Design review of a minibinder against a putative acetyltransferase

The starting design was a 69-residue minibinder that set two strands, a loop and a helix against a putative acetyltransferase from Symmachiella dynata. No experiment stands behind these structures or binding outcomes; all are computed predictions.

Target sequence: MRHASASDLEFIAESFVKIPRFMQSGETDAYIAALPTQVDDSIRELASRYICDDDRIALVVESEGQLIACLLGEIRQPSLTAANLGDVGFISICWVEPQFRNSGCAAKLVSEAEEWFCSRGIELLEVSYMAKNETAANVWQQLGFEPFRVLAYKSLAGD

Starting binder: GILILTGKARLIVKRNGEYIDVEAEGTTRYDEETKEFISTTAKTDKENIELTDAELKRFGEILLKRYLQ

Backbone model:
């Protein structure tokens, strides 16, 4: 497990579309259907920012010369803007290739990210996941995250 | 006023279809009142790589973000 470099840029850019592609392969709602499923230059630029920015982290895992997992995070203001909190750590993506799931890879990535955030003076981490994704909810709760907010949407445009 | 910010920043640039890690060092001048970059100059640690205007803008944005934090 290591910090990402330019050679990892396409893998990291693809990570932004892997979860939407998986969600859209089954039953989906209108909001999930609007998520990007193709990498474009704006997503590559975002990947570059996770690799290079001082307040962001990009971790990758290699197995036998192949990238199998990544974690992307950033230091930002807390989701509850009225709270009297300093900056928090936010985990934007934690992706593990299907054949390596349940191998402890996500836990190791999150633990390394926690050390990095802590070294930057961060004492609170946030993550978000889709409300209907019970698998994600169970994984994050097993990693010590407690749910505290639900975001709900309503379409006014009809069907 | 005008901020003069000097420093080093890591960038990823694309040349001939390849992504390359560079460390840029230089100076950006930023007008706090207009919220506009006035000028940015920087050199990289790679002899054959000069930053484009877009890459110089990104370099300046990184330095400004550090200052504002």
């Amino acid at each position: 497990m290591r910090h990402a470099s330019a050679s990892d840029l396409e893998f990291i850019a693809e990570s932004f579309v892997k979860i939407p592609r998986f969600m859209q392969s089954g039953e989906t709602d209108a909001y999930i259907a609007a998520l990007p499923t193709q990498v474009d230059d704006s997503i590559r630029e975002l990947a570059s920012r996770y690799i290079c920015d001082d307040d962001r982290i990009a971790l990758v895992v290699e197995s036998e010369g192949q990238l199998i997992a990544c974690l992307l995070g950033e230091i930002r203001q807390p989701s509850l803007t009225a709270a009297n909190l300093g900056d928090v750590g936010f985990i934007s993506i934690c992706w593990v290739e299907p054949q390596f799931r349940n191998s402890g890879c996500a836990a190791k990535l999150v633990s390394e990210a926690e050390e990095w955030f802590c070294s930057r003076g961060i004492e609170l981490l946030e993550v978000s996941y889709m409300a209907k994704n019970e698998t994600a909810a169970n994984v994050w709760q097993q990693l010590g995250f407690e749910p505290f907010r639900v975001l709900a949407y309503k379409s006014l445009a009809g069907d | 006023g005008i901020l003069i910010l000097t420093g080093k920043a890591r960038l990823i640039v694309k040349r001939n279809g390849e992504y390359i890690d560079v460390e840029a060092e230089g100076t950006t001048r930023y007008d706090e009142e207009t919220k506009e970059f006035i000028s940015t100059t920087a050199k990289t640690d790679k002899e054959n790589i000069e930053l484009t205007d877009a890459e110089l803008k990104r370099f300046g944005e990184i330095l400004l973000k550090r200052y504002l934090q």

On the binder's strands, Ile12 rested against target Ala6, Leu9, Ser48, Ile51 and Cys52, and Tyr19 covered target Ala6, Leu9 and Glu10. Binder Asp21 lay against target Ser5 and Ala6, hydrogen bonding to the latter's backbone. From the loop, binder Arg10 bonded to the backbone of target Ala4 and Ile51 and leaned on Cys52. The binder's helix paired Arg58, Lys65 and Arg66 with target Asp53, Asp55 and Asp54, respectively. Each variant was made from and compared with the reference, the best design up to that point.

With valine in place of Ile12, predicted affinity fell. The shorter side chain still met target Ala6 and Cys52 but no longer reached Leu9, Ser48 or Ile51, suggesting that it underfilled this largely nonpolar patch.

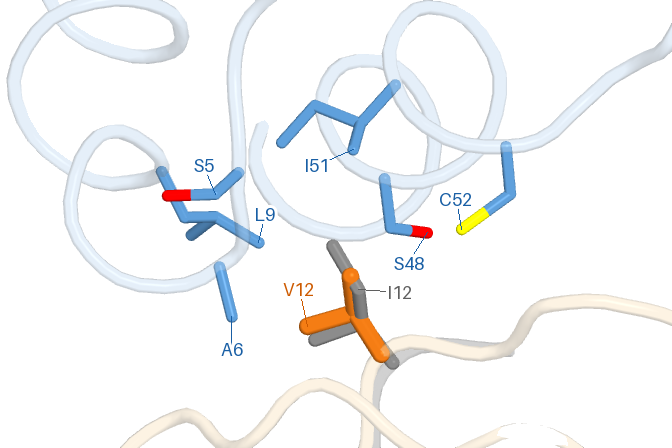
Valine (orange) in place of Ile12 (gray), with target residues including Ala6, Leu9, Ile51 and Cys52 in blue. These views use one predicted model apiece and draw its polar contacts as dashes; some don't hold up in repeat predictions, and the text doesn't count them.

Given asparagine in place of Arg10, glutamine in place of Leu11 and serine in place of Ile62, the binder was predicted to bind less readily. Position 10 lost both backbone hydrogen bonds, position 11 still grazed target Cys52, and position 62 lost its light touch on target Asp53 and Asp54. New salt bridges, from binder Arg58 to target Glu45 and binder Lys65 to target Asp53, apparently did not compensate. No single substitution could be blamed.

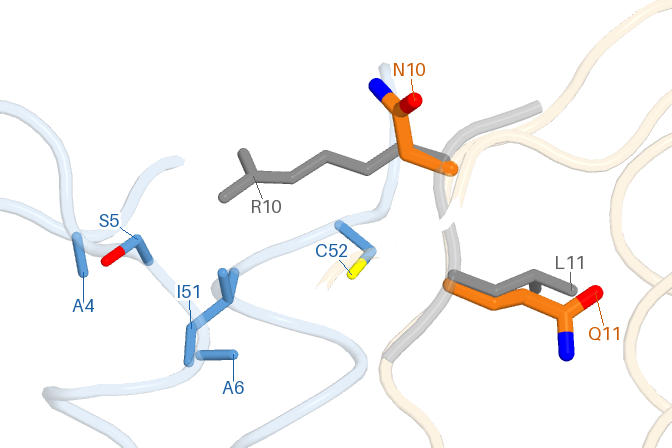
Asparagine in place of Arg10 and glutamine in place of Leu11, near target Ala4, Ile51 and Cys52.

Proline in place of Ala24 improved predicted binding, and this variant became the reference. Neither residue made a lasting contact with the target, so contacts did not explain the gain. Proline restricts the backbone and may have steadied this binder loop.

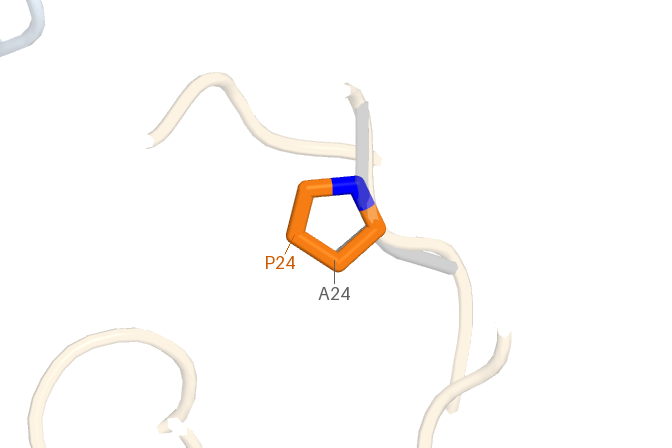
Proline in place of Ala24, with no target residue near enough to draw.

The variant with serine in place of Asp21, modelled with the target, seemed a far weaker binder. Aspartate had bonded from the binder's third strand to the backbone of target Ala6. With serine, the complex could not be placed reliably, leaving no new contacts to interpret.

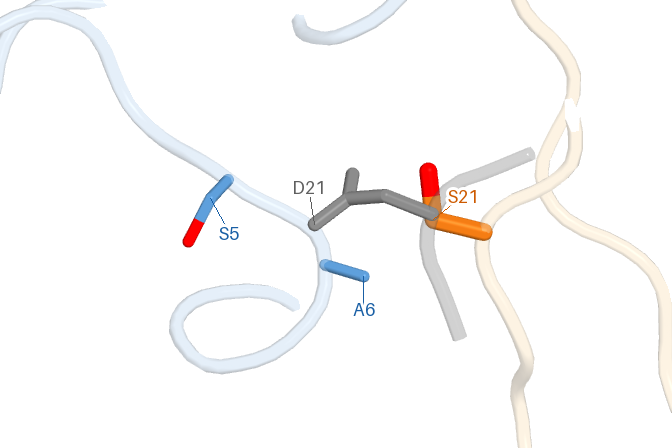
Serine in place of Asp21, beside target Ser5 and Ala6.

When isoleucine went in place of Asp21, predicted affinity fell sharply. Again no trustworthy arrangement emerged, although a hydrocarbon side chain could not have supplied aspartate's hydrogen bond in any orientation.

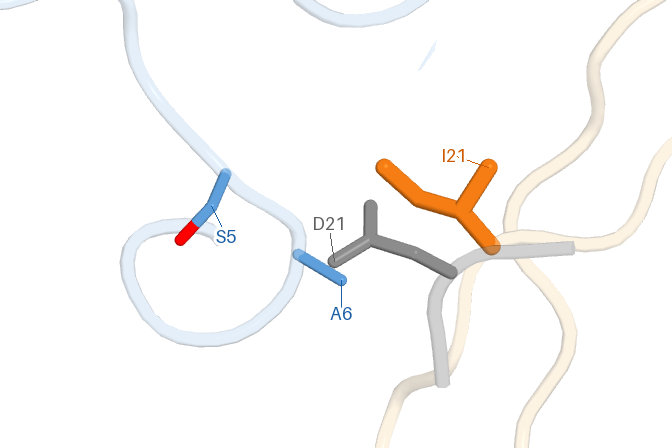
Isoleucine in place of Asp21, beside target Ser5 and Ala6.

Carrying leucine in place of Asp21, the binder was expected to bind much less readily. Leucine only brushed target Ala6 and Cys52, the bond to Ala6 was gone, and binder Arg10 also lost its bond to target Ala4. Similar bulk seemed no substitute for aspartate's polar end.

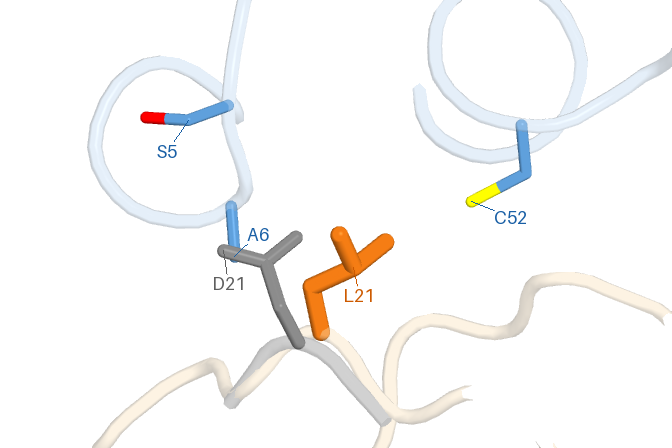
Leucine in place of Asp21, with target Ser5, Ala6 and Cys52.

Leucine in place of Ala42, lysine in place of Ala54 and histidine in place of Arg58 together improved predicted binding, and all three joined Pro24 in the reference. Binder Arg58 had formed a salt bridge with target Asp53 while lying against the like-charged target Arg49. Histidine kept that packing and hydrogen bonded to Asp53; being mostly neutral, it may have eased the repulsion. Binder Lys54, on the same helix, gained a faint contact with target Glu45, while Leu42 on the fifth strand stayed out of the interface. Binder Arg10 stopped packing against target Cys52. The substitutions' separate contributions remained unknown.

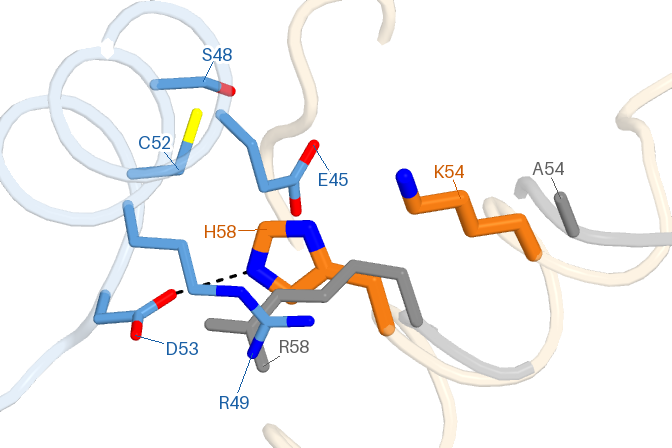
Histidine in place of Arg58 and lysine in place of Ala54, near target Glu45, Arg49 and Asp53.

Modelled in the complex, the variant with glutamine in place of Asp21 appeared much weaker. The longer, neutral side chain skimmed target Ser5 and Ala6 without the backbone bond, and binder Tyr19 came off Ala6. Binder Lys14 and Tyr19 gained polar contacts with target Asp41, and binder Ile12 met target Ser48, but these evidently did not cover the loss.

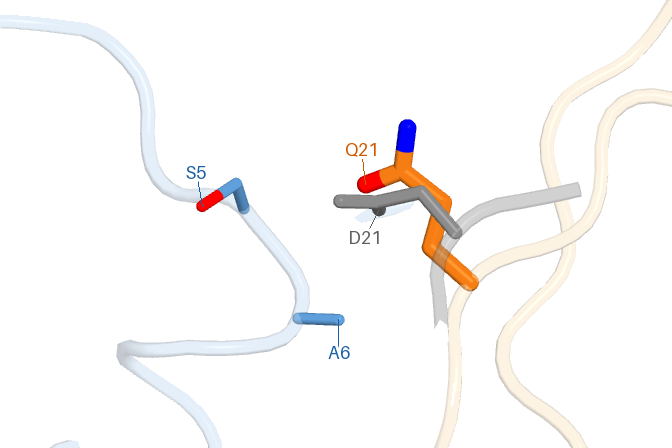
Glutamine in place of Asp21, beside target Ser5 and Ala6.

With valine in place of Ile62, computed affinity dropped. Isoleucine on the binder's helix had lightly touched target Cys52, Asp53 and Asp54, whereas valine reached only the aspartates. The extra carbon may have helped fill the interface, but the contacts were inconclusive, since binder Arg10 and Ile12 gained packing against target Cys52 and Ser48, respectively.

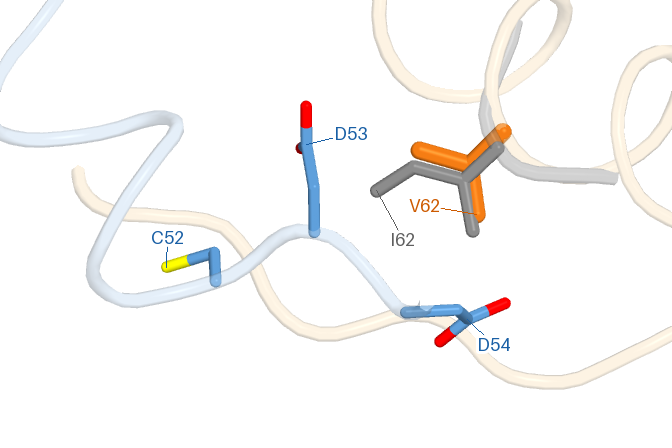
Valine in place of Ile62, near target Cys52, Asp53 and Asp54.

Given leucine in place of Arg10, the binder was predicted to bind far less readily. Arginine had bridged the backbones of target Ala4 and Ile51, while leucine merely grazed target Ile51 and Cys52. The likely cause was that its side chain cannot donate hydrogen bonds.

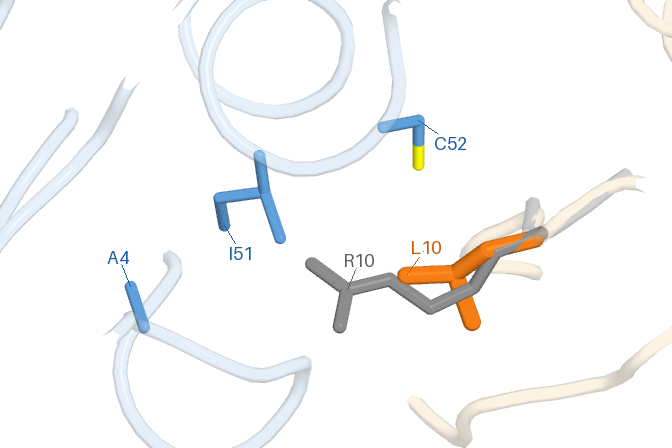
Leucine in place of Arg10, near target Ala4, Ile51 and Cys52.

Asparagine in place of Asp21 severely impaired predicted binding. It kept both the packing and the backbone hydrogen bond at target Ala6, so contacts alone did not account for the result. Charge might: Ala6 sits at the start of a target helix, where exposed backbone NH groups generally favor a negative partner.

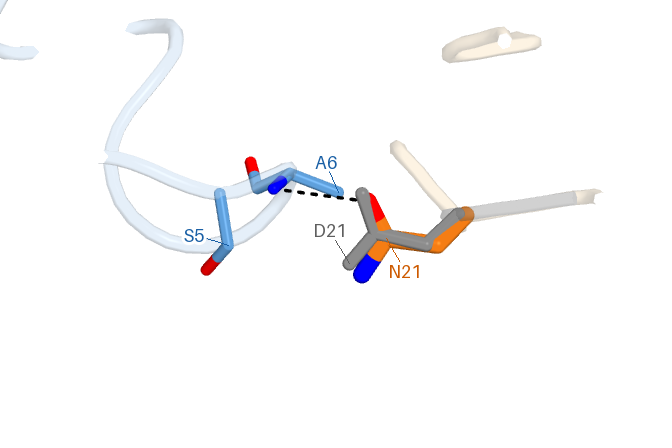
Asparagine in place of Asp21, beside target Ser5 and Ala6.

The variant with glycine in place of Ile12 was modelled as a far weaker binder, and its position on the target was uncertain. Glycine removed the side chain that had covered target Ala6, Leu9, Ile51 and Cys52, and may also have loosened the binder's second strand. Together with valine's milder loss, this suggested a need for nonpolar bulk.

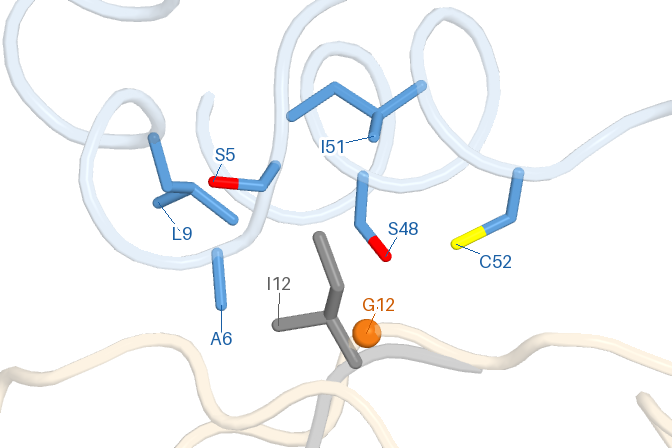
Glycine in place of Ile12, laid onto the reference's pose, near target Ala6, Leu9, Ile51 and Cys52.

When histidine went in place of Asp21, predicted affinity fell steeply. Histidine lay against target Ser5 and Ala6 and retained the backbone bond. As with asparagine, keeping the contacts was not enough, which again pointed to the missing negative charge.

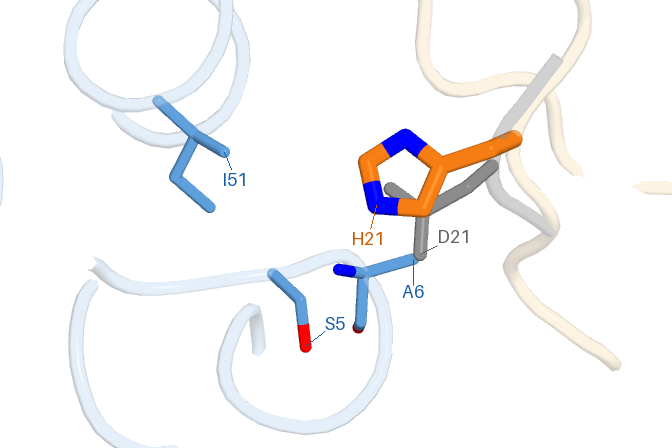
Histidine in place of Asp21, with target Ser5, Ala6 and Ile51.

Carrying alanine in place of Val13, the binder was expected to bind more readily, and this variant became the reference. Neither side chain engaged the target from this second-strand position. Nearby, binder Arg10 regained its packing against target Cys52, and binder Ile12 lost contact with target Leu9. The strand may have settled differently, but the contacts offered no clear explanation.

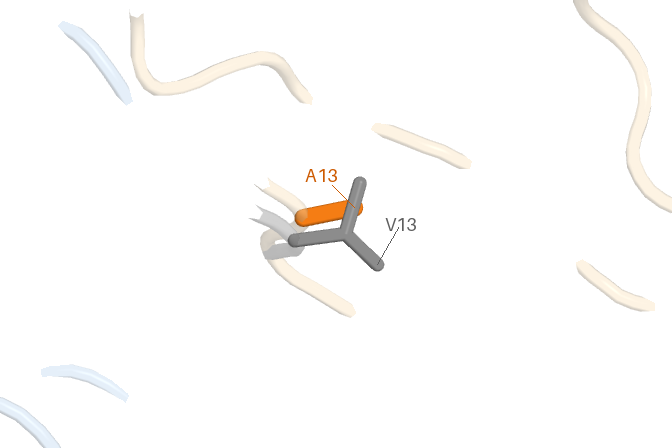
Alanine in place of Val13, with no target residue near enough to draw.

Valine in place of Arg10 greatly impaired modelled binding. Both bonds to the backbone of target Ala4 and Ile51 disappeared, leaving a faint touch on target Cys52. Like leucine, valine seemed to lack the reach and polarity this site called for.

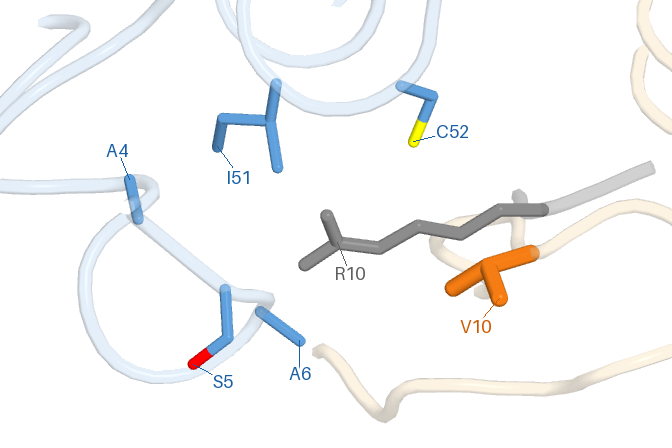
Valine in place of Arg10, near target Ala4, Ile51 and Cys52.

In the modelled complex, the variant with lysine in place of Arg10 seemed a weaker binder. Lysine only brushed target Ala4, Ile51 and Cys52, making neither backbone bond. Binder Ile12 regained target Leu9, while binder Tyr19 lost target Ala6. Lysine cost less than leucine or valine had, so length and positive charge may have helped, without replacing arginine's branched array of hydrogen bond donors.

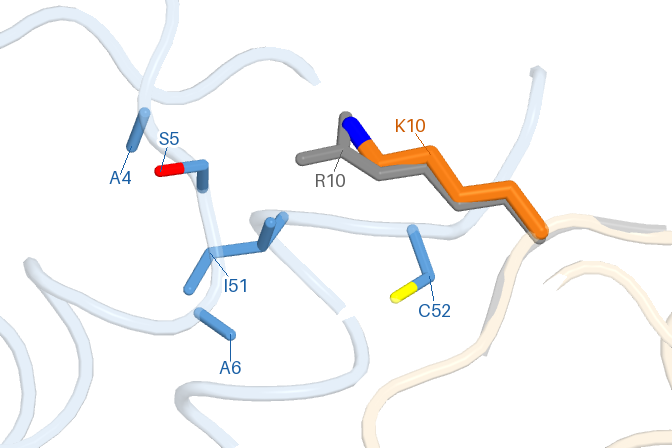
Lysine in place of Arg10, near target Ala4, Ile51 and Cys52.

With threonine in place of Ile20, predicted affinity declined. Both residues made only glancing contact with target Ala6 from the third strand, so the effect was probably indirect. Binder Arg10 and Tyr19 lost their respective packing against target Cys52 and Ala6, although binder Ile12 regained target Leu9 and binder Lys65 paired with target Asp53.

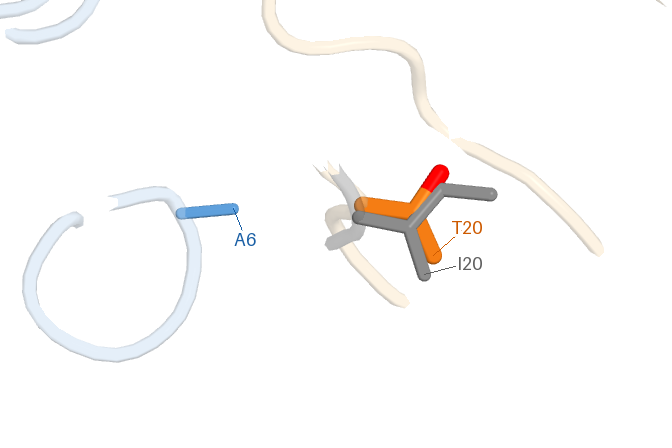
Threonine in place of Ile20, beside target Ala6.

Given glutamine in place of Leu11, this time alone, the binder was predicted to bind far less readily. The marginal contact with target Cys52 persisted, and binder Tyr19 lost its packing against target Ala6. That hardly explained so large a drop; leucine may have supported the binder's own fold between Arg10 and Ile12.

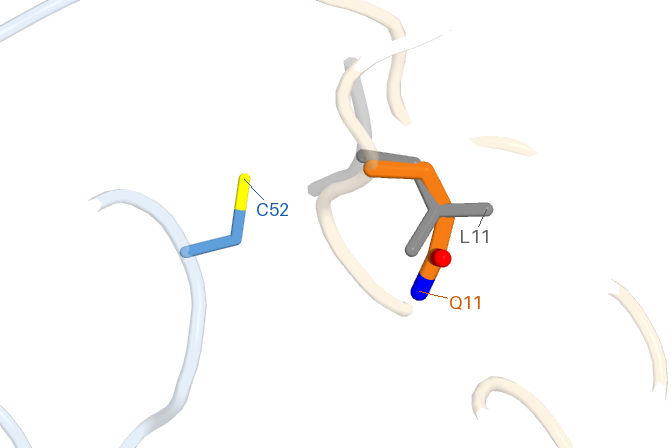
Glutamine in place of Leu11, beside target Cys52.

The best design overall carried Ala13, Pro24, Leu42, Lys54 and His58. It was predicted to bind far better than the starting design, and its interface was modelled with confidence.

Final binder: GILILTGKARLIAKRNGEYIDVEPEGTTRYDEETKEFISTTLKTDKENIELTDKELKHFGEILLKRYLQ

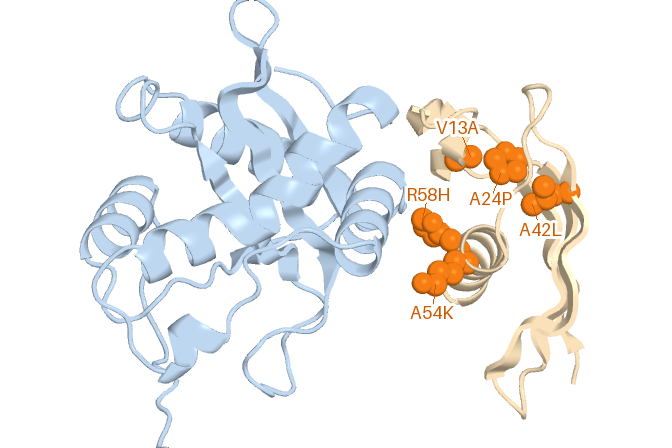
The final complex, with the target pale blue, the binder pale orange and the side chains changed from the start as orange spheres.

For this target, the predictions favored a binder that held exposed backbone on either side of a nonpolar patch. That meant arginine at binder position 10, bridging target Ala4 and Ile51, and aspartate at position 21, meeting the start of the target helix at Ala6. Binder Ile12 supplied the bulk over target Ala6, Ile51 and Cys52, with Tyr19, which was never varied, alongside on target Ala6 and Leu9. On the binder's helix, His58 lay against target Arg49 and bonded to target Asp53, though it was only assessed with other substitutions. Binder Glu61, Lys65 and Arg66, also never varied, offered complementary charges to target Arg49, Asp55 and Asp54, respectively.

The predictions disfavored every replacement tried for binder Arg10 and Asp21, even lysine and asparagine, as well as smaller side chains at positions 12 and 62 and the polar ones tried at 11 and 20. They favored leaving those residues intact and keeping Ala13 and Pro24, each of which improved modelled binding without any steady contact with the target.